Interviewer: The target is a DUF4974 domain-containing protein from Parabacteroides.

Target sequence: MVFDNDCLADILISMEGRYNMDIECPRQFAASTRLSFTIRQESIEEVMEAMSLIAPIRYEIKKNKVYITPRK

Starting nanobody, numbered sequentially: QVQLVESGGGSVQAGGSLRLSCAASGNTVRLAAMGWFRQGPGKEREGVASILILDGSTYYTDSVKGRFTISQDNAKNTIYLQMNSLKPEDTAMYFCAGLPRDPDNTKIASMIPYWGRGTQVTVSS

Modelled complex:
Amino acid sequence: MVFDNDCLADILISMEGRYNMDIECPRQFAASTRLSFTIRQESIEEVMEAMSLIAPIRYEIKKNKVYITPRK
Amino acid sequence: QVQLVESGGGSVQAGGSLRLSCAASGNTVRLAAMGWFRQGPGKEREGVASILILDGSTYYTDSVKGRFTISQDNAKNTIYLQMNSLKPEDTAMYFCAGLPRDPDNTKIASMIPYWGRGTQVTVSS
């Protein structure tokens, strides 16, 4: 999966399909945040850790759900 | 490959300061982002602060905003975390992380970070 200045909202939809997970994120933050990266064979945890370096997010993974909140 | 080496950890009393350093080395060191994560006793590892190497943008977790400052020295491939007004809840193992950059553009080459070994920070009341 390749993302090139895609909004986080679209990125998260694609990740839900790939990882078969539900991903919750505040709608306004997801729509206003844009990222560029490629997912190859990384795990959901690896991707979320990397996203924490390049975006102001905090996350929690429980079973089949990911909860994303913005850091301020 | 890239190696990350943390230094500057230690023990301090509440209200004190410490400065962490993380030096990146390797044959071709090209990073898109670097930052600090921490893991306290019985807790999951959490992001603390990060910096985008090319444009200097910084991000902080809420609990450290105004107290911690991340900075970079690109000539030394090094980032720093100045930690002021330290609190007991800041006690954790602090890990440096870095994301590789594609050498032909500004994009991230891999979503698997390089990790340092960690440096312990202990804040006593």
């Amino acid at each position: 999966m390749v993302f090139d200045n895609d909004c986080l909202a679209d990125i998260l939809i694609s990740m839900e399909g790939r990882y078969n997970m539900d991903i919750e994120c505040p709608r306004q933050f997801a729509a206003s945040t844009r990222l560029s990266f490629t997912i190859r064979q990384e795990s959901i945890e690896e991707v979320m850790e990397a996203m924490s370096l390049i975006a102001p997010i905090r996350y929690e993974i429980k079973k089949n759900k990911v909860y994303i909140t913005p850091r301020k | 490959q890239v190696q990350l080496v943390e230094s500057g950890g230690g023990s301090v009393q509440a209200g004190g300061s410490l400065r962490l350093s993380c030096a990146a080395s390797g044959n071709t060191v090209r990073l898109a982002a670097m930052g600090w994560f921490r893991q306290g006793p019985g807790k999951e590892r959490e992001g603390v602060a990060s910096i985008l190497i090319l444009d200097g943008s910084t991000y902080y977790t809420d609990s450290v905003k105004g107290r911690f400052t991340i900075s970079q020295d690109n000539a030394k491939n090094t980032i720093y975390l100045q930690m002021n007004s330290l609190k007991p809840e800041d006690t954790a193992m602090y890990f440096c992380a870095g994301l590789p950059r594609d050498p032909d553009n500004t994009k991230i080459a891999s979503m698997i970070p390089y990790w340092g070994r960690g440096t312990q920070v202990t804040v006593s009341s």

Designer: All structures and binding outcomes here are computed predictions, not laboratory measurements.

Interviewer: The first trial mutates the nanobody's Ala33 to Leu, Tyr59 to Trp and Ala97 to Leu. What happens?

Designer: It is expected to be a much weaker binder, so the starting design remains the baseline. All three original residues sit by the target's Leu53 to Pro56. Enlarging them together may crowd that patch, but the variant cannot be placed reliably enough to tell.

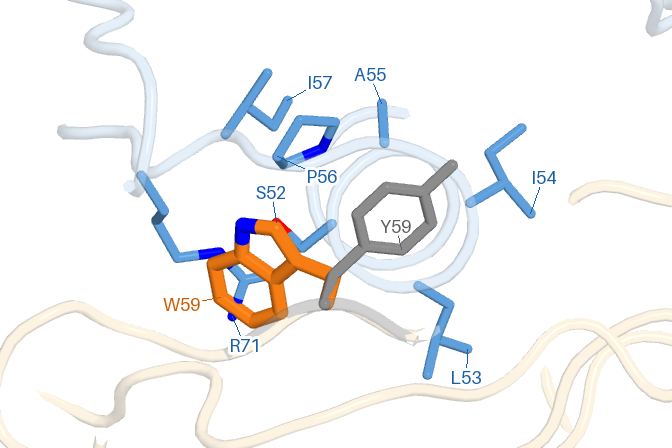
Tyr59 to Trp, overlaid on the earlier pose near target Ile54 to Pro56, with the old side chain gray, the new orange and target residues blue. Here and below, any dashes link polar atoms that lie close in one sampled model; only those that persist from model to model count as bonds in the text.

Interviewer: What about Ile112 to Thr, in CDR3?

Designer: A much stronger binder is expected, and it becomes the baseline. Isoleucine lies against the target's Glu42 and Glu46. Threonine still touches Glu46 and hydrogen-bonds to it, so a hydroxyl probably suits these acidic neighbors better than hydrocarbon.

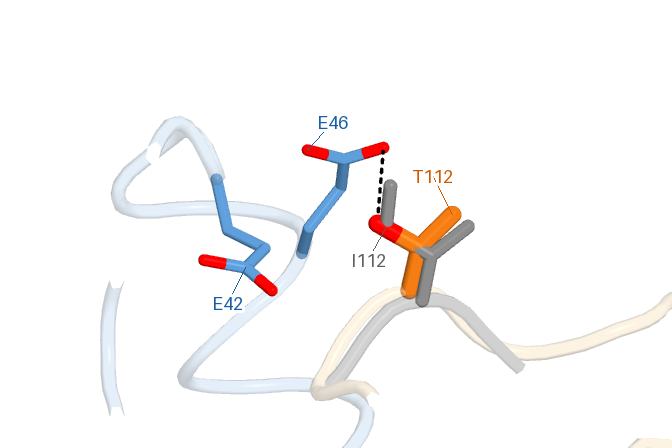
Ile112 to Thr, with target Glu42 and Glu46.

Interviewer: And Ala109 to Val with Pro113 to Leu?

Designer: This is expected to be a stronger binder, and both mutations are kept. Val109 retains the backbone hydrogen bond to target Arg40, while Leu113 extends proline's contact with target Ala50 to Glu49. Nearby, binder Ile108 and Ser110 gain hydrogen bonds, though Ala97 and Leu99 loosen their contacts. CDR3 may settle better, but neither mutation can be credited alone.

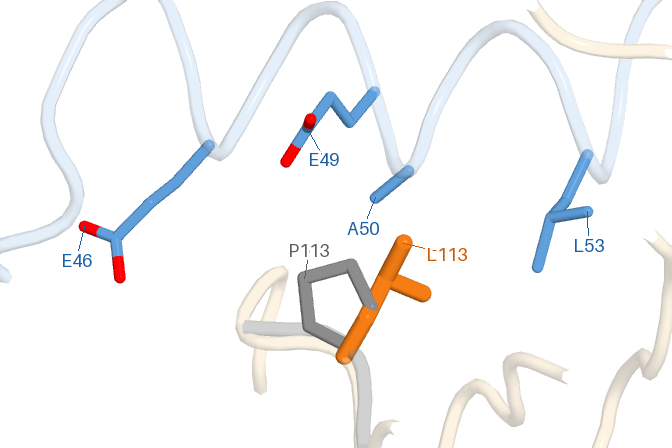
Pro113 to Leu, with target Glu49 and Ala50.

Interviewer: How does Tyr59 to Trp fare with Ala97 to Ile?

Designer: It is expected to be a weaker binder, so the baseline stays. Trp59 adds hydrogen bonds to the target's Ser52 and Ala55 backbone, and Ile97 presses on target Leu53, which alanine only grazes. However, the binder's framework residues Phe37 and Trp115 lose contacts, which may outweigh those gains.

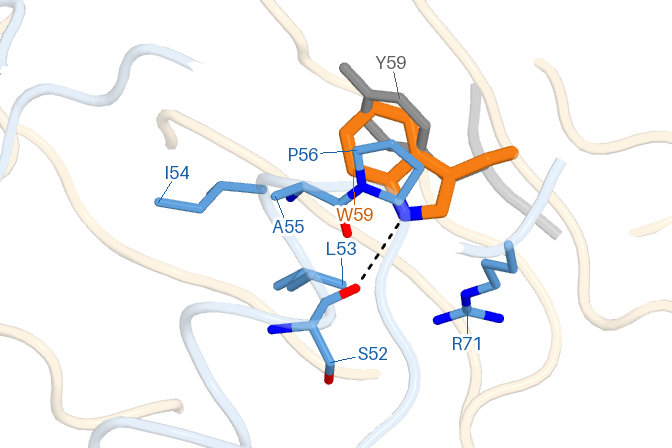
Tyr59 to Trp, with target Ser52 to Pro56 and Arg71.

Interviewer: What about Ile108 to Val and Met111 to Val?

Designer: We expect a much weaker binder and keep neither. Val108 loses target Ile54 and a backbone bond to Thr38. Val111 no longer reaches target Val47 and Met51, suggesting that methionine's length matters, though two residues shrink at once.

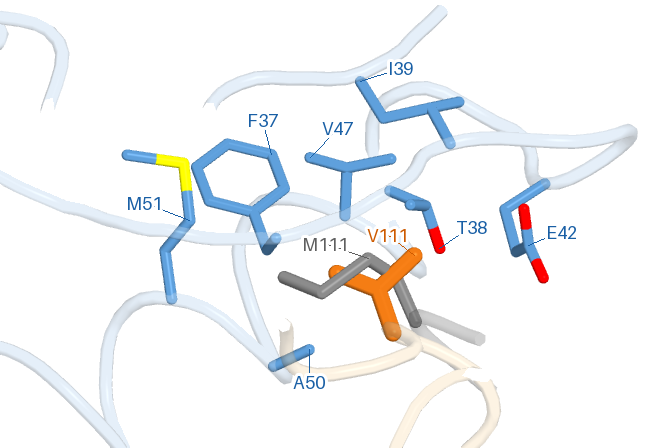
Met111 to Val, with target Phe37, Val47 and Met51.

Interviewer: Next, Ser50 to Glu with Leu99 to Ile?

Designer: The pair is expected to give a much weaker binder and is dropped. Glu50 gains a salt bridge to target Arg71 but loses serine's hydrogen bond to the Leu53 backbone. Ile99 sits closer against target Leu53 and Ile54. Putting a charge beside these hydrophobic residues may cost more than the bridge returns.

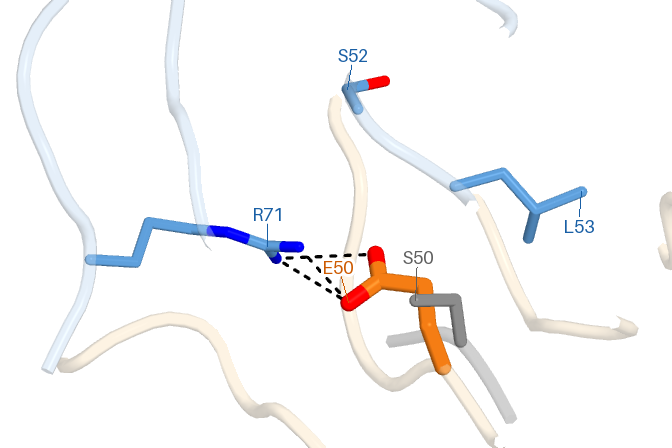
Ser50 to Glu, with target Leu53 and Arg71.

Interviewer: And Ser50 to His with Val109 to Glu?

Designer: Again a much weaker binder is expected, leaving the baseline unchanged. His50 adds a hydrogen bond to the target's Ser52 backbone, and Glu109 adds a salt bridge to target Arg40. Binder Tyr59 loses target Ala55, as with Glu50, hinting at crowding around position 50.

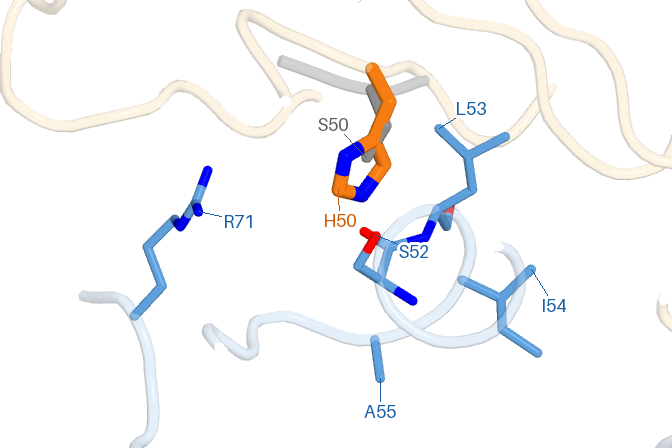
Ser50 to His, with target Ser52, Leu53 and Ala55.

Interviewer: What does Leu52 to Phe do in CDR2?

Designer: It is expected to make a weaker binder, so leucine stays. Both side chains rest on target Ile54, and the contacts don't explain the difference.

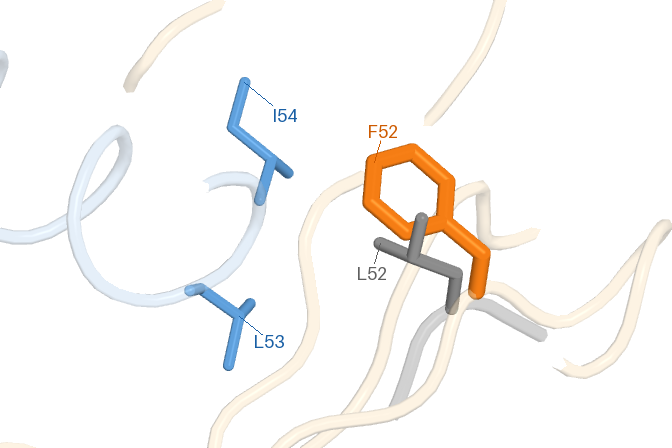
Leu52 to Phe, with target Leu53 and Ile54.

Interviewer: And Asp55 to Thr, in the same loop?

Designer: Predicted binding is about the same, and the baseline stands. Neither residue touches the target consistently.

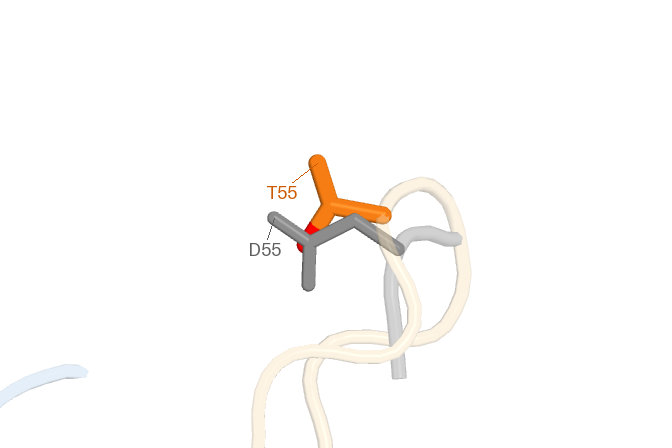
Asp55 to Thr, with no target residue near enough to draw.

Interviewer: What about Ala97 to Ile, Thr112 to Trp and Leu113 to Ile?

Designer: Together they are expected to make a weaker binder, and none is kept. Ile97 meets target Leu53, and Ile113 preserves leucine's contacts. Trp112 only brushes target Glu42, which is threonine's hydrogen-bond partner in this baseline. That lost bond may contribute, as may binder Ile108 losing its hold on target Thr38 and Ile54.

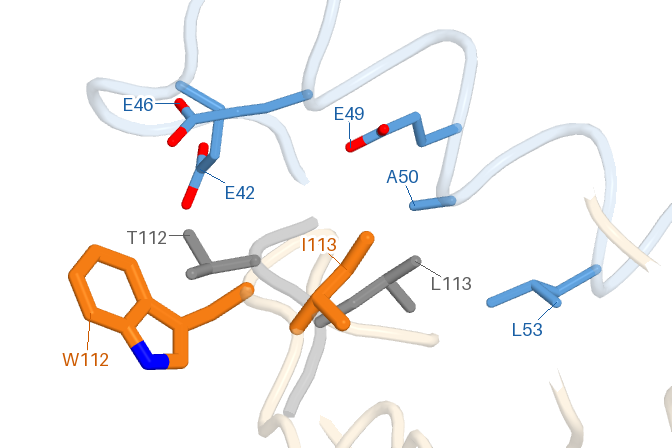
Leu113 to Ile and Thr112 to Trp, with target Glu42, Glu49 and Ala50.

Interviewer: And Ala97 to Ser alone?

Designer: It is expected to be an equally strong binder, roughly, so alanine stays. Both small side chains only skim target Leu53.

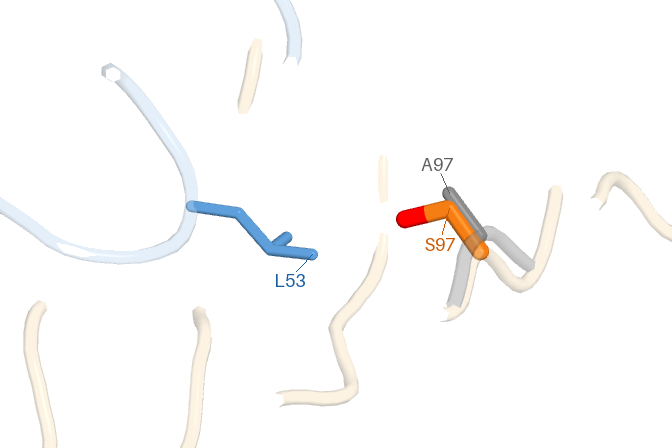
Ala97 to Ser, with target Leu53.

Interviewer: How about Leu99 to Phe, in CDR3?

Designer: A much weaker binder is expected, so it is set aside. The ring presses against target Ala50, Leu53 and Ile54, which leucine touches lightly. The pose shifts, and binder Ala33 and Ile108 lose contacts, suggesting there is too little room for a ring.

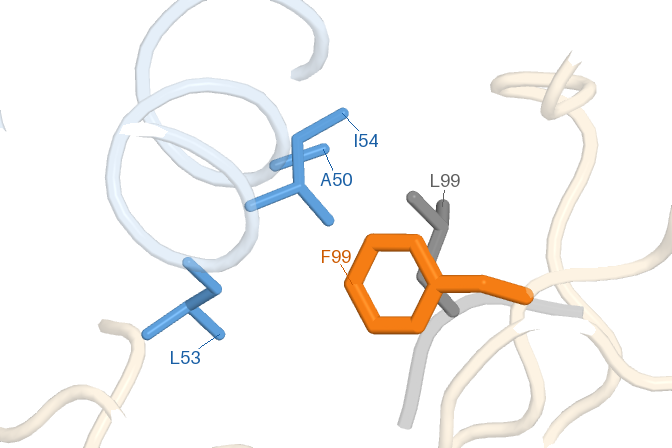
Leu99 to Phe, with target Ala50, Leu53 and Ile54.

Interviewer: What about Tyr59 to Phe, Ala97 to Pro and Ser110 to Trp?

Designer: This is expected to be a weaker binder and is not adopted. Phe59 loses target Ala55, while Pro97 remains marginal at Leu53. Trp110 trades a hydrogen bond to target Glu42 for contact with Thr38 and Arg40. Binder Ile108 and Met111 also lose backbone bonds, so the cause is hard to assign.

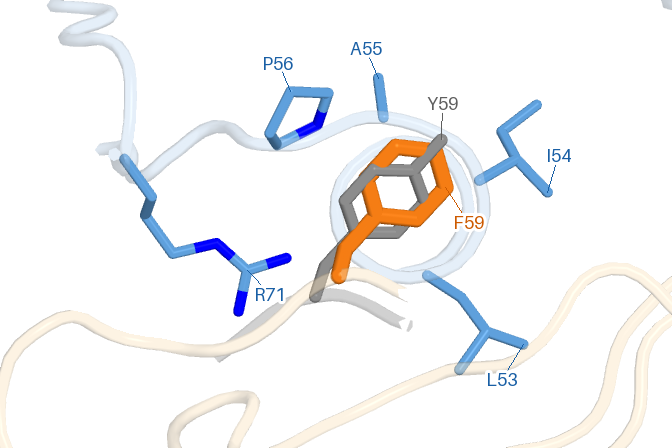
Tyr59 to Phe, with target Ile54, Ala55 and Pro56.

Interviewer: And Ala33 to Asp, in CDR1, with Val109 to Ile?

Designer: We expect a much weaker binder, so the baseline holds. Ile109 keeps the backbone bond to target Arg40. Asp33 touches target Ile54 instead of Leu53, and binder Leu52 loses Ile54. A carboxylate against this hydrophobic patch is the likelier problem.

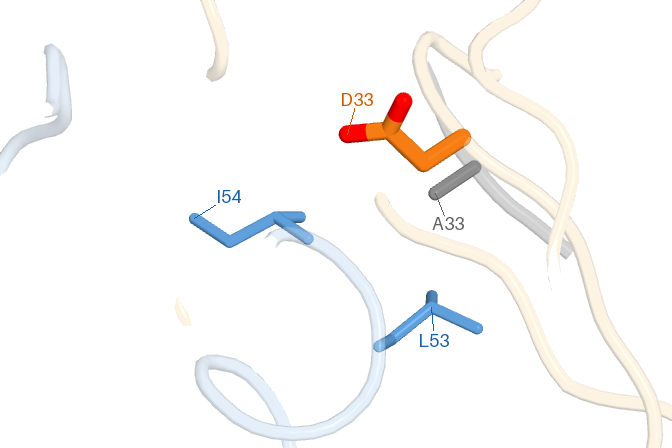
Ala33 to Asp, with target Leu53 and Ile54.

Interviewer: What comes of Ser57 to Ile, Pro100 to Glu and Thr112 to Glu?

Designer: The result is expected to be a stronger binder, and all three enter the baseline. Positions 57 and 100 make no lasting target contact before or after, and Glu112 replaces a hydrogen bond with a like charge near target Glu42. Binder Asp62 gains a salt bridge to target Arg58, and Leu99 firms its contacts, but both also happen in variants predicted to be weaker. The contacts don't explain this gain.

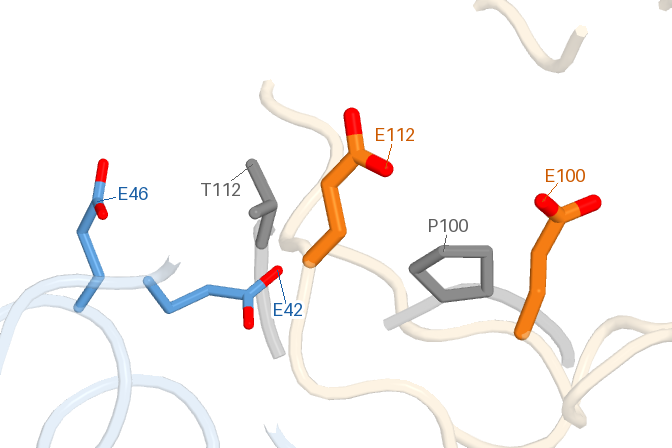
Thr112 to Glu and Pro100 to Glu, with target Glu42 and Glu46.

Interviewer: And Gly35 to Asp, Ser50 to His and Leu113 to Phe?

Designer: That is expected to be a much weaker binder, and it is discarded. Gly35 and Ser50 lie by target Leu53, and Leu113 by Glu49 and Ala50. Added bulk and charge may not fit there, but no dependable pose emerges to inspect.

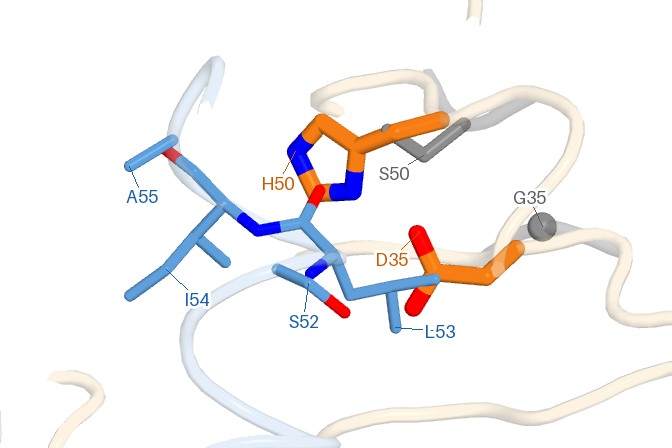
Ser50 to His and Gly35 to Asp, overlaid on the earlier pose near target Leu53 and Ile54.

Interviewer: What about Ile108 to Ser?

Designer: Little change in binding is expected, and isoleucine stays. It lies along the target's strand from Ser36 to Thr38. Serine keeps contact with Phe37 there and hydrogen-bonds to Thr38, while binder Asp104 gains a salt bridge to target Arg40, perhaps compensating for the lost bulk.

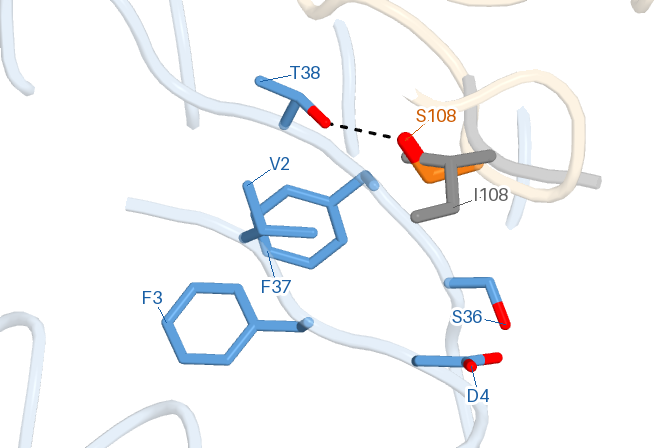
Ile108 to Ser, with target Ser36, Phe37 and Thr38.

Interviewer: And Met111 to Ile?

Designer: On its own, this is expected to give a much weaker binder, so methionine stays. Like valine earlier, isoleucine touches target Ile39 but misses Val47 and Met51. A long, unbranched side chain seems necessary to reach them.

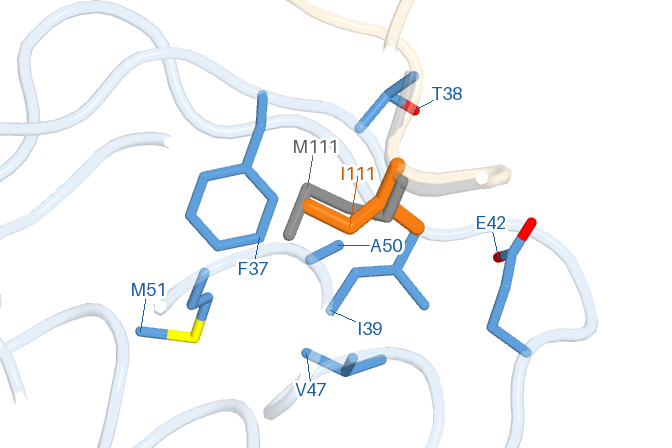
Met111 to Ile, with target Ile39, Val47 and Met51.

Interviewer: Which design is best overall?

Designer: The baseline carrying Ser57 to Ile, Pro100 to Glu, Ala109 to Val, Ile112 to Glu and Pro113 to Leu. It is expected to be a much stronger binder than the start, with a confidently modelled interface.

Final sequence: QVQLVESGGGSVQAGGSLRLSCAASGNTVRLAAMGWFRQGPGKEREGVASILILDGITYYTDSVKGRFTISQDNAKNTIYLQMNSLKPEDTAMYFCAGLERDPDNTKIVSMELYWGRGTQVTVSS

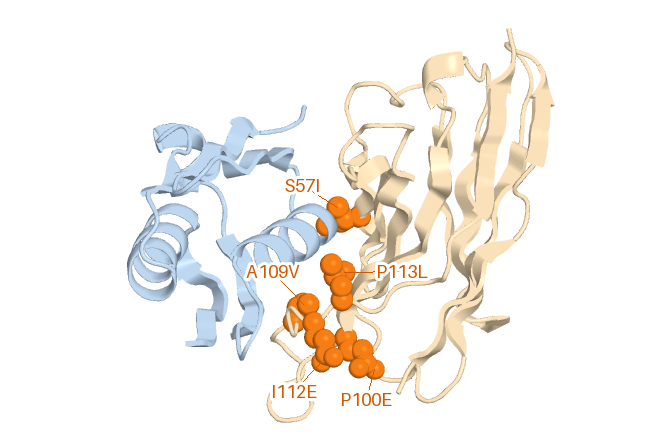
The final complex, with the target pale blue, the binder pale orange and side chains differing from the start as orange spheres.

Interviewer: What does this target want from a binder?

Designer: The predictions favor a close fit around the target's Leu53 and Ile54: small residues at binder positions 33, 35, 50 and 97, leucines at 52 and 99, and tyrosine at 59, although several of these change only in combinations. In CDR3, they favor Met111 reaching target Val47 and Met51, Leu113 against Glu49 and Ala50, and backbone bonds from Val109 and Met111 to the strand around Thr38. Position 112 appears to prefer a polar side chain, while 108 tolerates serine. At the edges, binder Arg45, Asp62, Asp102 and Lys107 form salt bridges with target Glu49, Arg58, Arg40 and Asp4, respectively.

The predictions argue against phenylalanine at 52 or 99, valine or isoleucine at 111, and probably added bulk or charge beside target Leu53, even when it brings new contacts.